# Design review of a minibinder against Flowering-promoting factor 1

The binder covered a surface of Flowering-promoting factor 1 made up of its N-terminal strands, a group of central strands with their loops, and a helix near the C-terminus.

Target sequence: MSGVWTFKNGVMRLVENPQGETSSRKKALVHLPSGEVVSSYSMLEEILTGLGWERYYGRDPDLFQFHKRSSIDLISLPGDFSKFNSVHMYDIVIKNPNIFHVRDT

Starting design, 80 residues: EIVDPRVEIRGHDVRIRVDTDRRTVTLTIDGVVTIYTFKENQSLLIIPFRLDGEEYKAKVMIWDFDGKTFVQILIFNLPN

Structure prediction before any mutation:
């Protein structure tokens, strides 16, 4: 069963795949308000910044990271967009309810 | 500091212990223990494991902000 278990406030909780297919095919991240596929980190950064995320420059210079001070959350992405995959996509979905959707391509 | 959540997934006991001082992740599945260590510059570990032939990935992050160390743990089910 597809889904994401997240640990927050001492509790592990399951967030089932809320809108996506459960196949092992290649995935795409869709920005629901625009209906468009997120096709670059430049596009993703613009969207996330508009949602209150800020770039986070931590210990690992090879990562593309965002944090949200209001919720104490971190989004950690590979520096190379070609390595952006379903793990990263679902992480973004659960941290931004009703904004993103993962679909098969 | 120690963060040590436990969860049952598909009838299996899954425990992920994160020690921020030692910078280790201890994954225990049904009593079988594997230990991972963050490298000096590393803030992210992605640890694959299987339950009943289905692939899971534990995404574990340690980061510092405003003089505090934070931990986040996610488990993803990615069908093969």
């Amino acid at each position: 069963m597809s889904g994401v278990w997240t640990f927050k406030n001492g509790v592990m909780r399951l967030v089932e795949n809320p809108q996506g297919e459960t196949s092992s095919r290649k995935k795409a991240l869709v920005h629901l308000p625009s209906g468009e596929v997120v096709s670059s980190y430049s596009m993703l950064e613009e969207i996330l910044t508009g949602l209150g995320w800020e770039r986070y420059y931590g210990r690992d210079p090879d990562l593309f990271q965002f944090h949200k001070r209001s919720s104490i959350d971190l989004i950690s992405l590979p520096g190379d967009f070609s390595k952006f995959n379903s793990v990263h996509m679902y992480d973004i979905v659960i941290k931004n309810p009703n904004i993103f959707h993962v679909r098969d391509t | 500091e120690i963060v040590d959540p436990r969860v049952e997934i598909r009838g299996h006991d899954v425990r992920i212990r994160v020690d921020t001082d030692r910078r280790t992740v201890t994954l225990t599945i049904d009593g079988v223990v594997t230990i991972y260590t963050f490298k000096e510059n590393q803030s992210l570990l992605i640890i694959p494991f299987r339950l009943d032939g289905e692939e899971y990935k534990a995404k574990v992050m340690i980061w510092d902000f405003d003089g505090k160390t934070f931990v986040q743990i996610l488990i993803f089910n990615l069908p093969n």

All structures and binding outcomes here were predicted by computation, and none was measured. Each variant made one swap in the baseline, meaning the best design up to that point.

1. I75->V left predicted binding about the same, and the baseline kept isoleucine. In the binder's seventh strand, valine preserved the backbone hydrogen bond and packing with target W5 but no longer reached target M12. That reach appeared dispensable.

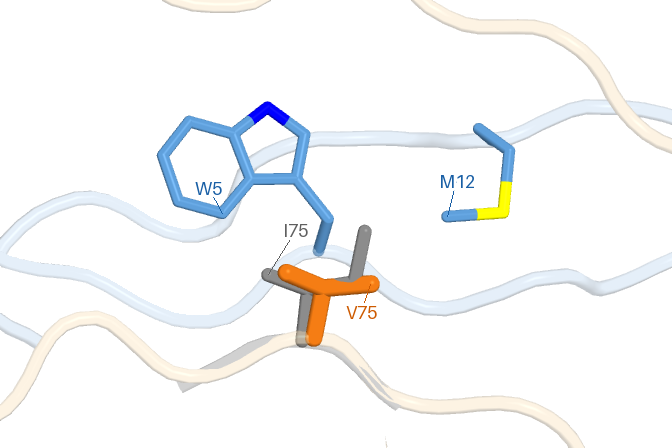
I75->V beside target W5 and M12, with the old side chain gray, the new one orange and target residues blue. These views use one predicted model apiece and draw its polar contacts as dashes; only those that persist from model to model count as bonds in the text.

2. P5->A gave a better predicted binder and was carried forward. Both residues lay against target F7 and M12 from the first strand, which may have benefited from regaining a backbone NH. Elsewhere, binder S43 and K59 gained hydrogen bonds to target D60 and H88 respectively, while binder L74 lost contact with target V4.

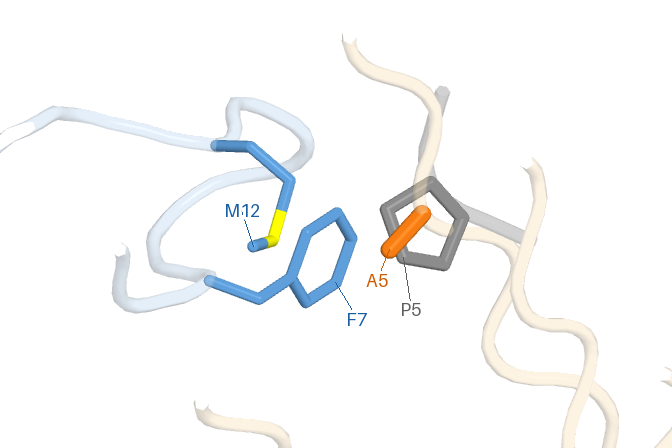
P5->A with target F7 and M12.

3. With N77->F, predicted binding was much stronger, and the swap joined the baseline. This seventh-strand position kept its backbone bond to target G3 and its contact with W5, while trading target S2 for M1. Binder P79 picked up S2. An aromatic ring probably suited the nonpolar methionine and tryptophan better than an amide did.

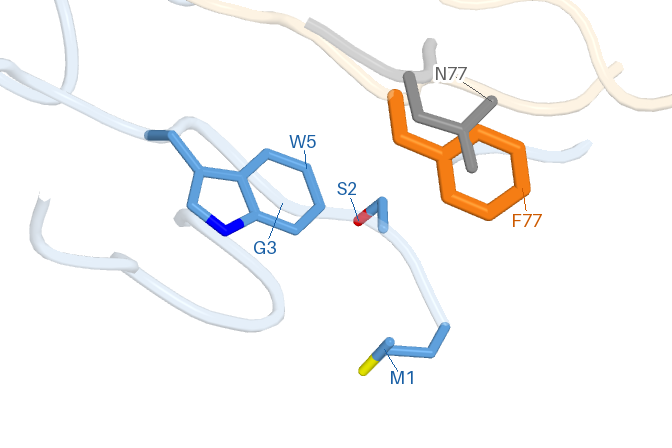
N77->F among target M1, S2, G3 and W5.

4. I73->M lowered predicted affinity sharply. Both residues made a backbone hydrogen bond with target F7 and rested against it, so the contacts did not explain the loss. Branched isoleucine may have steadied the seventh strand better than flexible methionine.

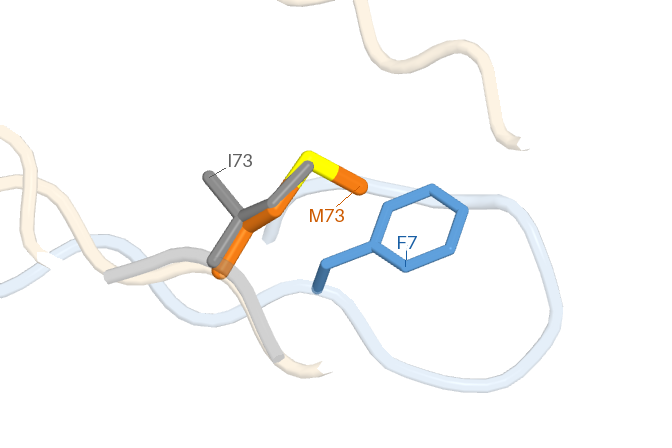
I73->M next to target F7.

5. L74->Y produced a far poorer predicted binder. Tyrosine retained this seventh-strand position's contact with target T6 and added I94 and K95, while binder S43 lost its bond to target D60. The ring may have been too bulky for the site, despite touching more of it.

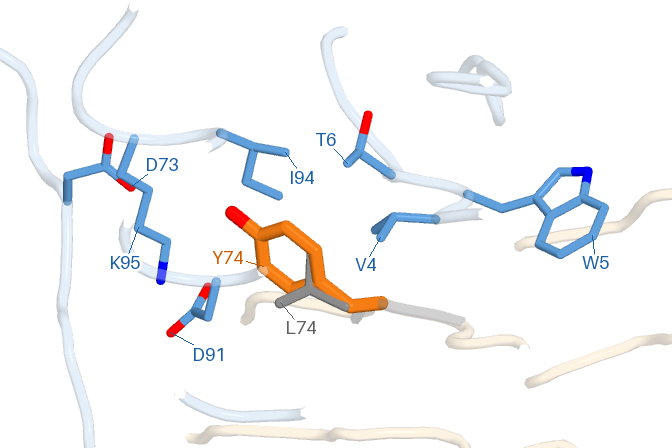
Binder L74->Y with target residues including T6, I94 and K95.

6. After I75->M, the design was much less likely to bind, by the model. Contacts with target W5 and M12 persisted, but among other shifts binder I9 came away from W5. Since valine had been tolerated, this strand position seemed to prefer a beta-branched side chain.

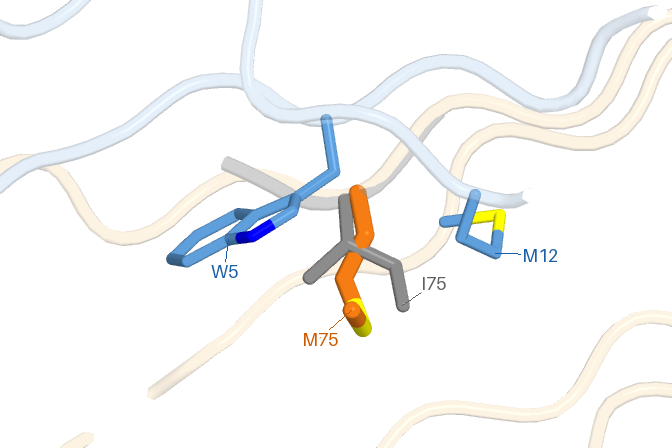
I75->M alongside target W5 and M12.

7. Predicted binding was far weaker with L74->P. Proline still touched target T6, as leucine had. It lacks a backbone NH and restricts backbone angles, so it probably strained the strand between binder I73 and I75, both of which paired with the target's backbone.

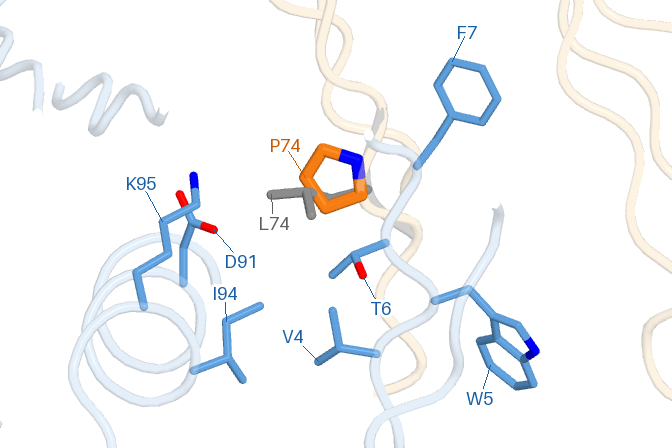
Binder L74->P near target V4, W5, T6 and F7.

8. I46->T led to much lower predicted affinity. The fifth-strand isoleucine had only grazed target H88, and threonine made no lasting contact. Binder K59 also lost its hydrogen bonds to target S76 and H88, suggesting that the larger, nonpolar residue helped position its interface neighbours.

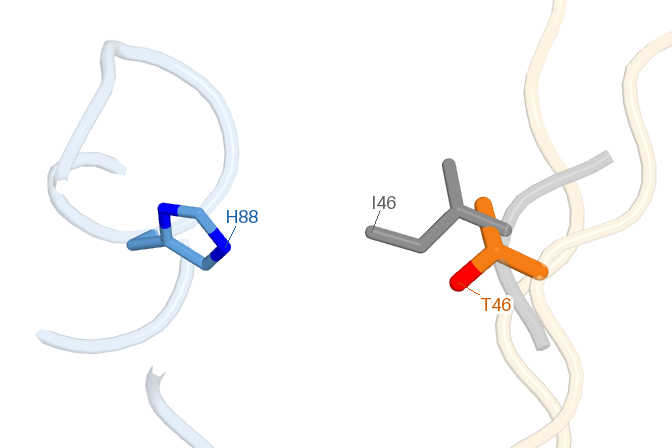
I46->T and target H88.

9. D4->Y made a much poorer predicted binder. Either residue merely brushed target F7 from the first strand, so local contacts offered no explanation. Farther off, binder K59 lost target H88 and binder M61 lost target S76, which hinted at an indirect effect.

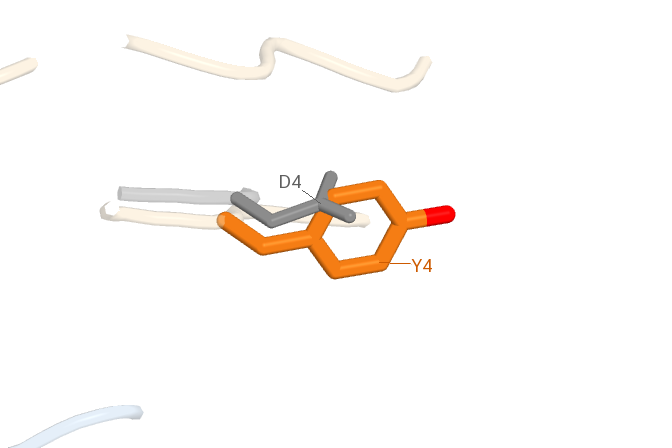
D4->Y, with no target residue near enough to draw.

10. K59->H weakened predicted binding. From the sixth strand, lysine had formed a salt bridge with target D91 and hydrogen bonds to H88 and the S76 backbone. Histidine only skimmed target V87. Shorter and mostly uncharged, it presumably could not replace lysine's long, positive side chain.

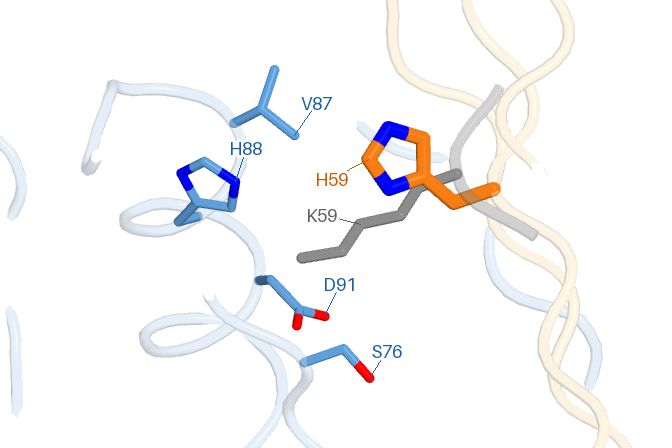
K59->H with target S76, V87, H88 and D91.

11. L78->G left the design far less likely to bind, by the model. Leucine, in the binder's terminal loop, had nestled against S86, V87 and Y90 of the target helix. Glycine made only glancing contact with target M1 and S2. Lost hydrophobic burial and a looser tail were plausible causes.

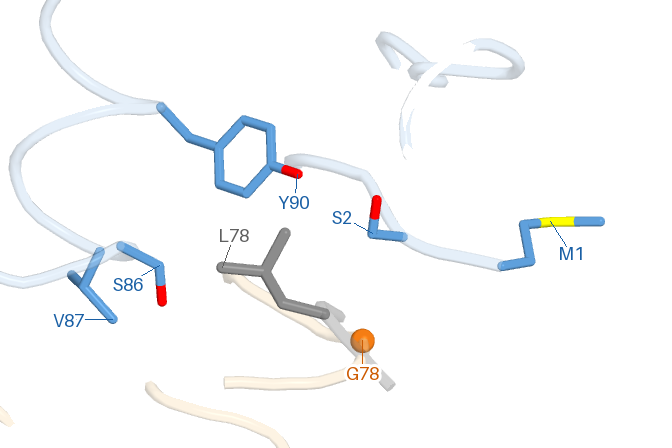
L78->G with target M1, S2, S86, V87 and Y90.

12. Predicted affinity fell steeply with Q72->P. Glutamine had hydrogen-bonded to target D73 and K95 from the seventh strand. The model could not place the variant reliably, so its contacts were unknown. Proline removed the side-chain amide and may also have distorted the strand.

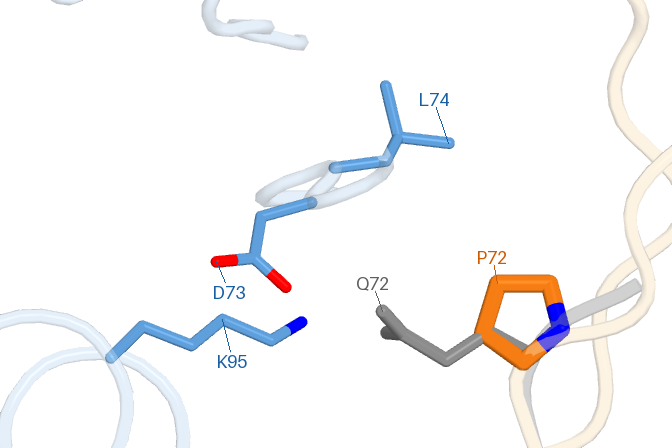
Q72->P with target D73, L74 and K95.

13. F70->Y made little difference to predicted binding and was not kept. Both rings leaned on target I72 from the seventh strand, and the added hydroxyl found no evident partner on the target.

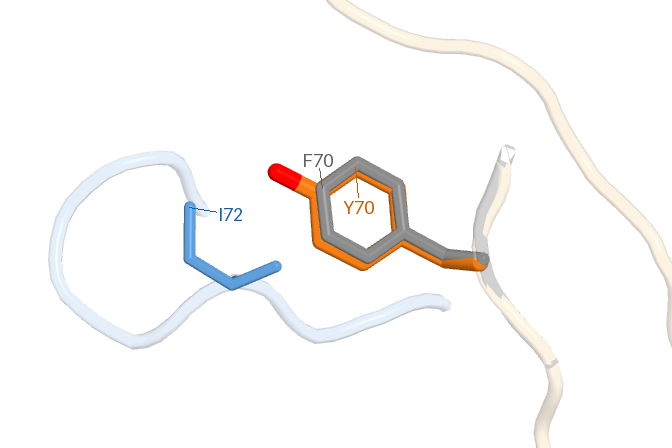
F70->Y beside target I72.

14. V7->N was a far poorer predicted binder. Asparagine still met target M12 from the first strand, but neighbouring binder A5 lost that contact, and binder K59 and M61 also shed contacts. A polar amide was probably a poor match for the methionine surface.

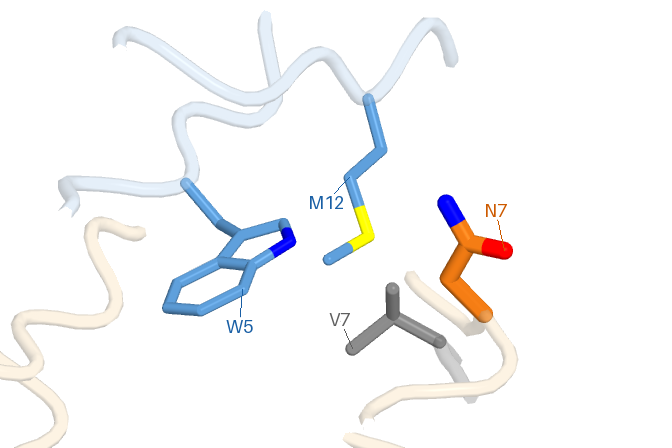
V7->N near target W5 and M12.

15. M61->D raised predicted affinity and entered the baseline. Methionine had rested on target L74 and S76 from the sixth strand. Aspartate stayed against L74 and hydrogen-bonded to S76. That bond may have outweighed those lost from binder K59 to target H88 and from binder Q72 to target D73.

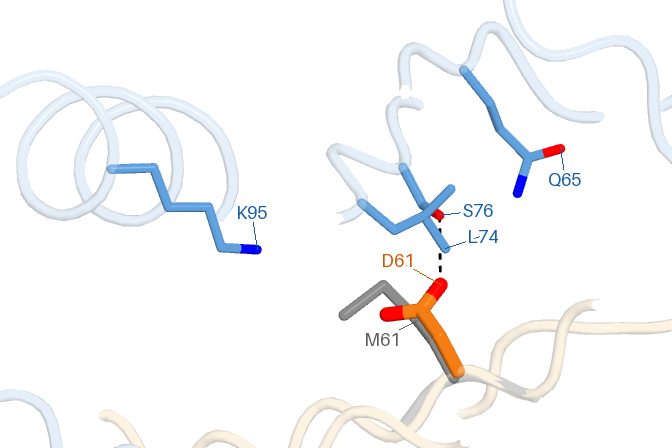
M61->D among target Q65, L74, S76 and K95.

16. With F76->Y, predicted binding was weaker. The seventh-strand phenylalanine had fitted among target V4, V87, Y90 and D91. Tyrosine kept V4 and V87 and hydrogen-bonded to D91, but lost Y90. The new bond apparently did not repay the lost packing.

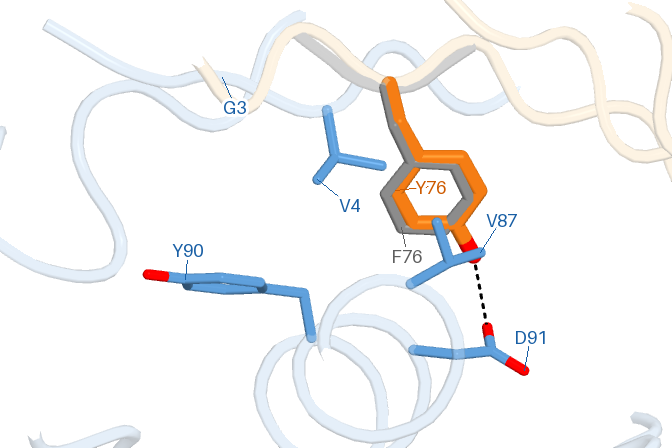
F76->Y with target V4, V87, Y90 and D91.

17. K57->H was about as likely to bind as the baseline, by the model, and was not adopted. In the sixth strand, histidine settled against target V87, which lysine had scarcely reached. The closer contact brought no clear benefit.

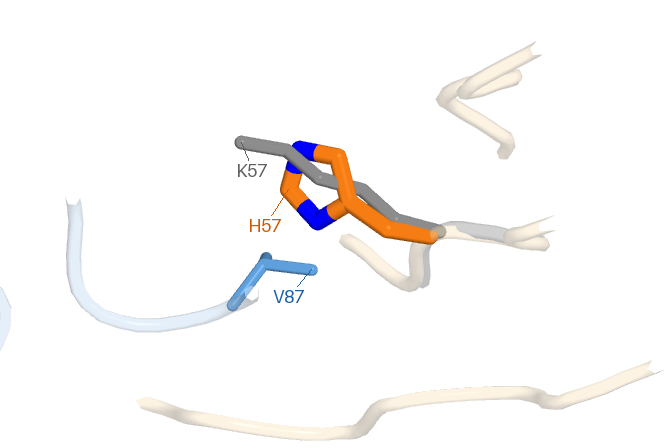
K57->H next to target V87.

18. W63->F left predicted affinity essentially level, so tryptophan stayed. Both sixth-strand residues contacted target Y56, I72 and L74, suggesting that the smaller ring was enough to cover this patch.

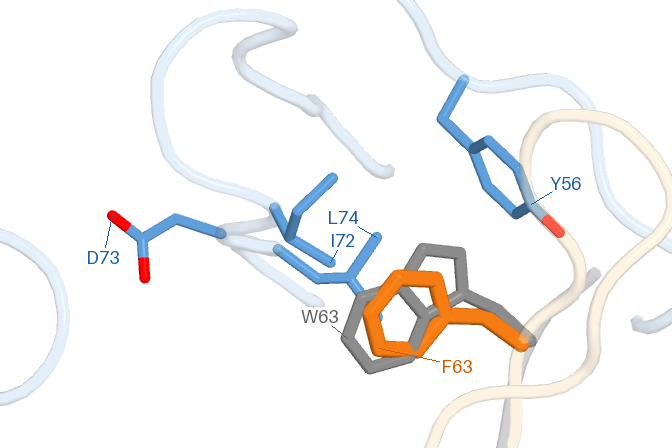
W63->F with target Y56, I72, D73 and L74.

The best design carried P5->A/M61->D/N77->F. It was a far better predicted binder than the start, and its interface was modelled with confidence.

Final sequence: EIVDARVEIRGHDVRIRVDTDRRTVTLTIDGVVTIYTFKENQSLLIIPFRLDGEEYKAKVDIWDFDGKTFVQILIFFLPN

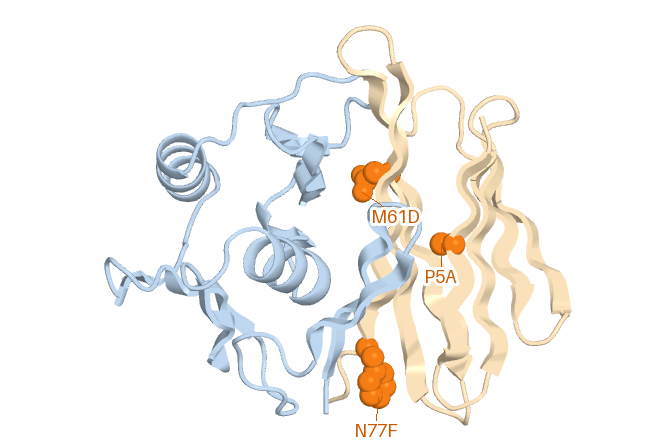
The final complex, target pale blue and binder pale orange, with the side chains of P5->A/M61->D/N77->F as orange spheres.

The predictions favored a binder strand paired backbone to backbone with target G3, W5 and F7, here through binder F77, I75 and I73. That strand did best with phenylalanine at 77, beta-branched residues at 73 and 75, and leucine at 74. Beside it, small nonpolar residues at binder positions 5 and 7 suited the patch around target M12. Against the target helix, the model preferred the hydrophobic side chains of binder F76 and L78.

The favored polar contacts ran from binder K59 to target D91 and S76, from binder D61 to target S76, and from binder Q72 to target K95. Either aromatic tried at binder positions 63 and 70 served near target I72. On the binder, the predictions argued against proline at 5, 72 or 74, methionine at 73 or 75, tyrosine at 74 or 76, asparagine at 7, histidine at 59 and glycine at 78. They also favored keeping binder D4 and I46, although neither made much contact with the target.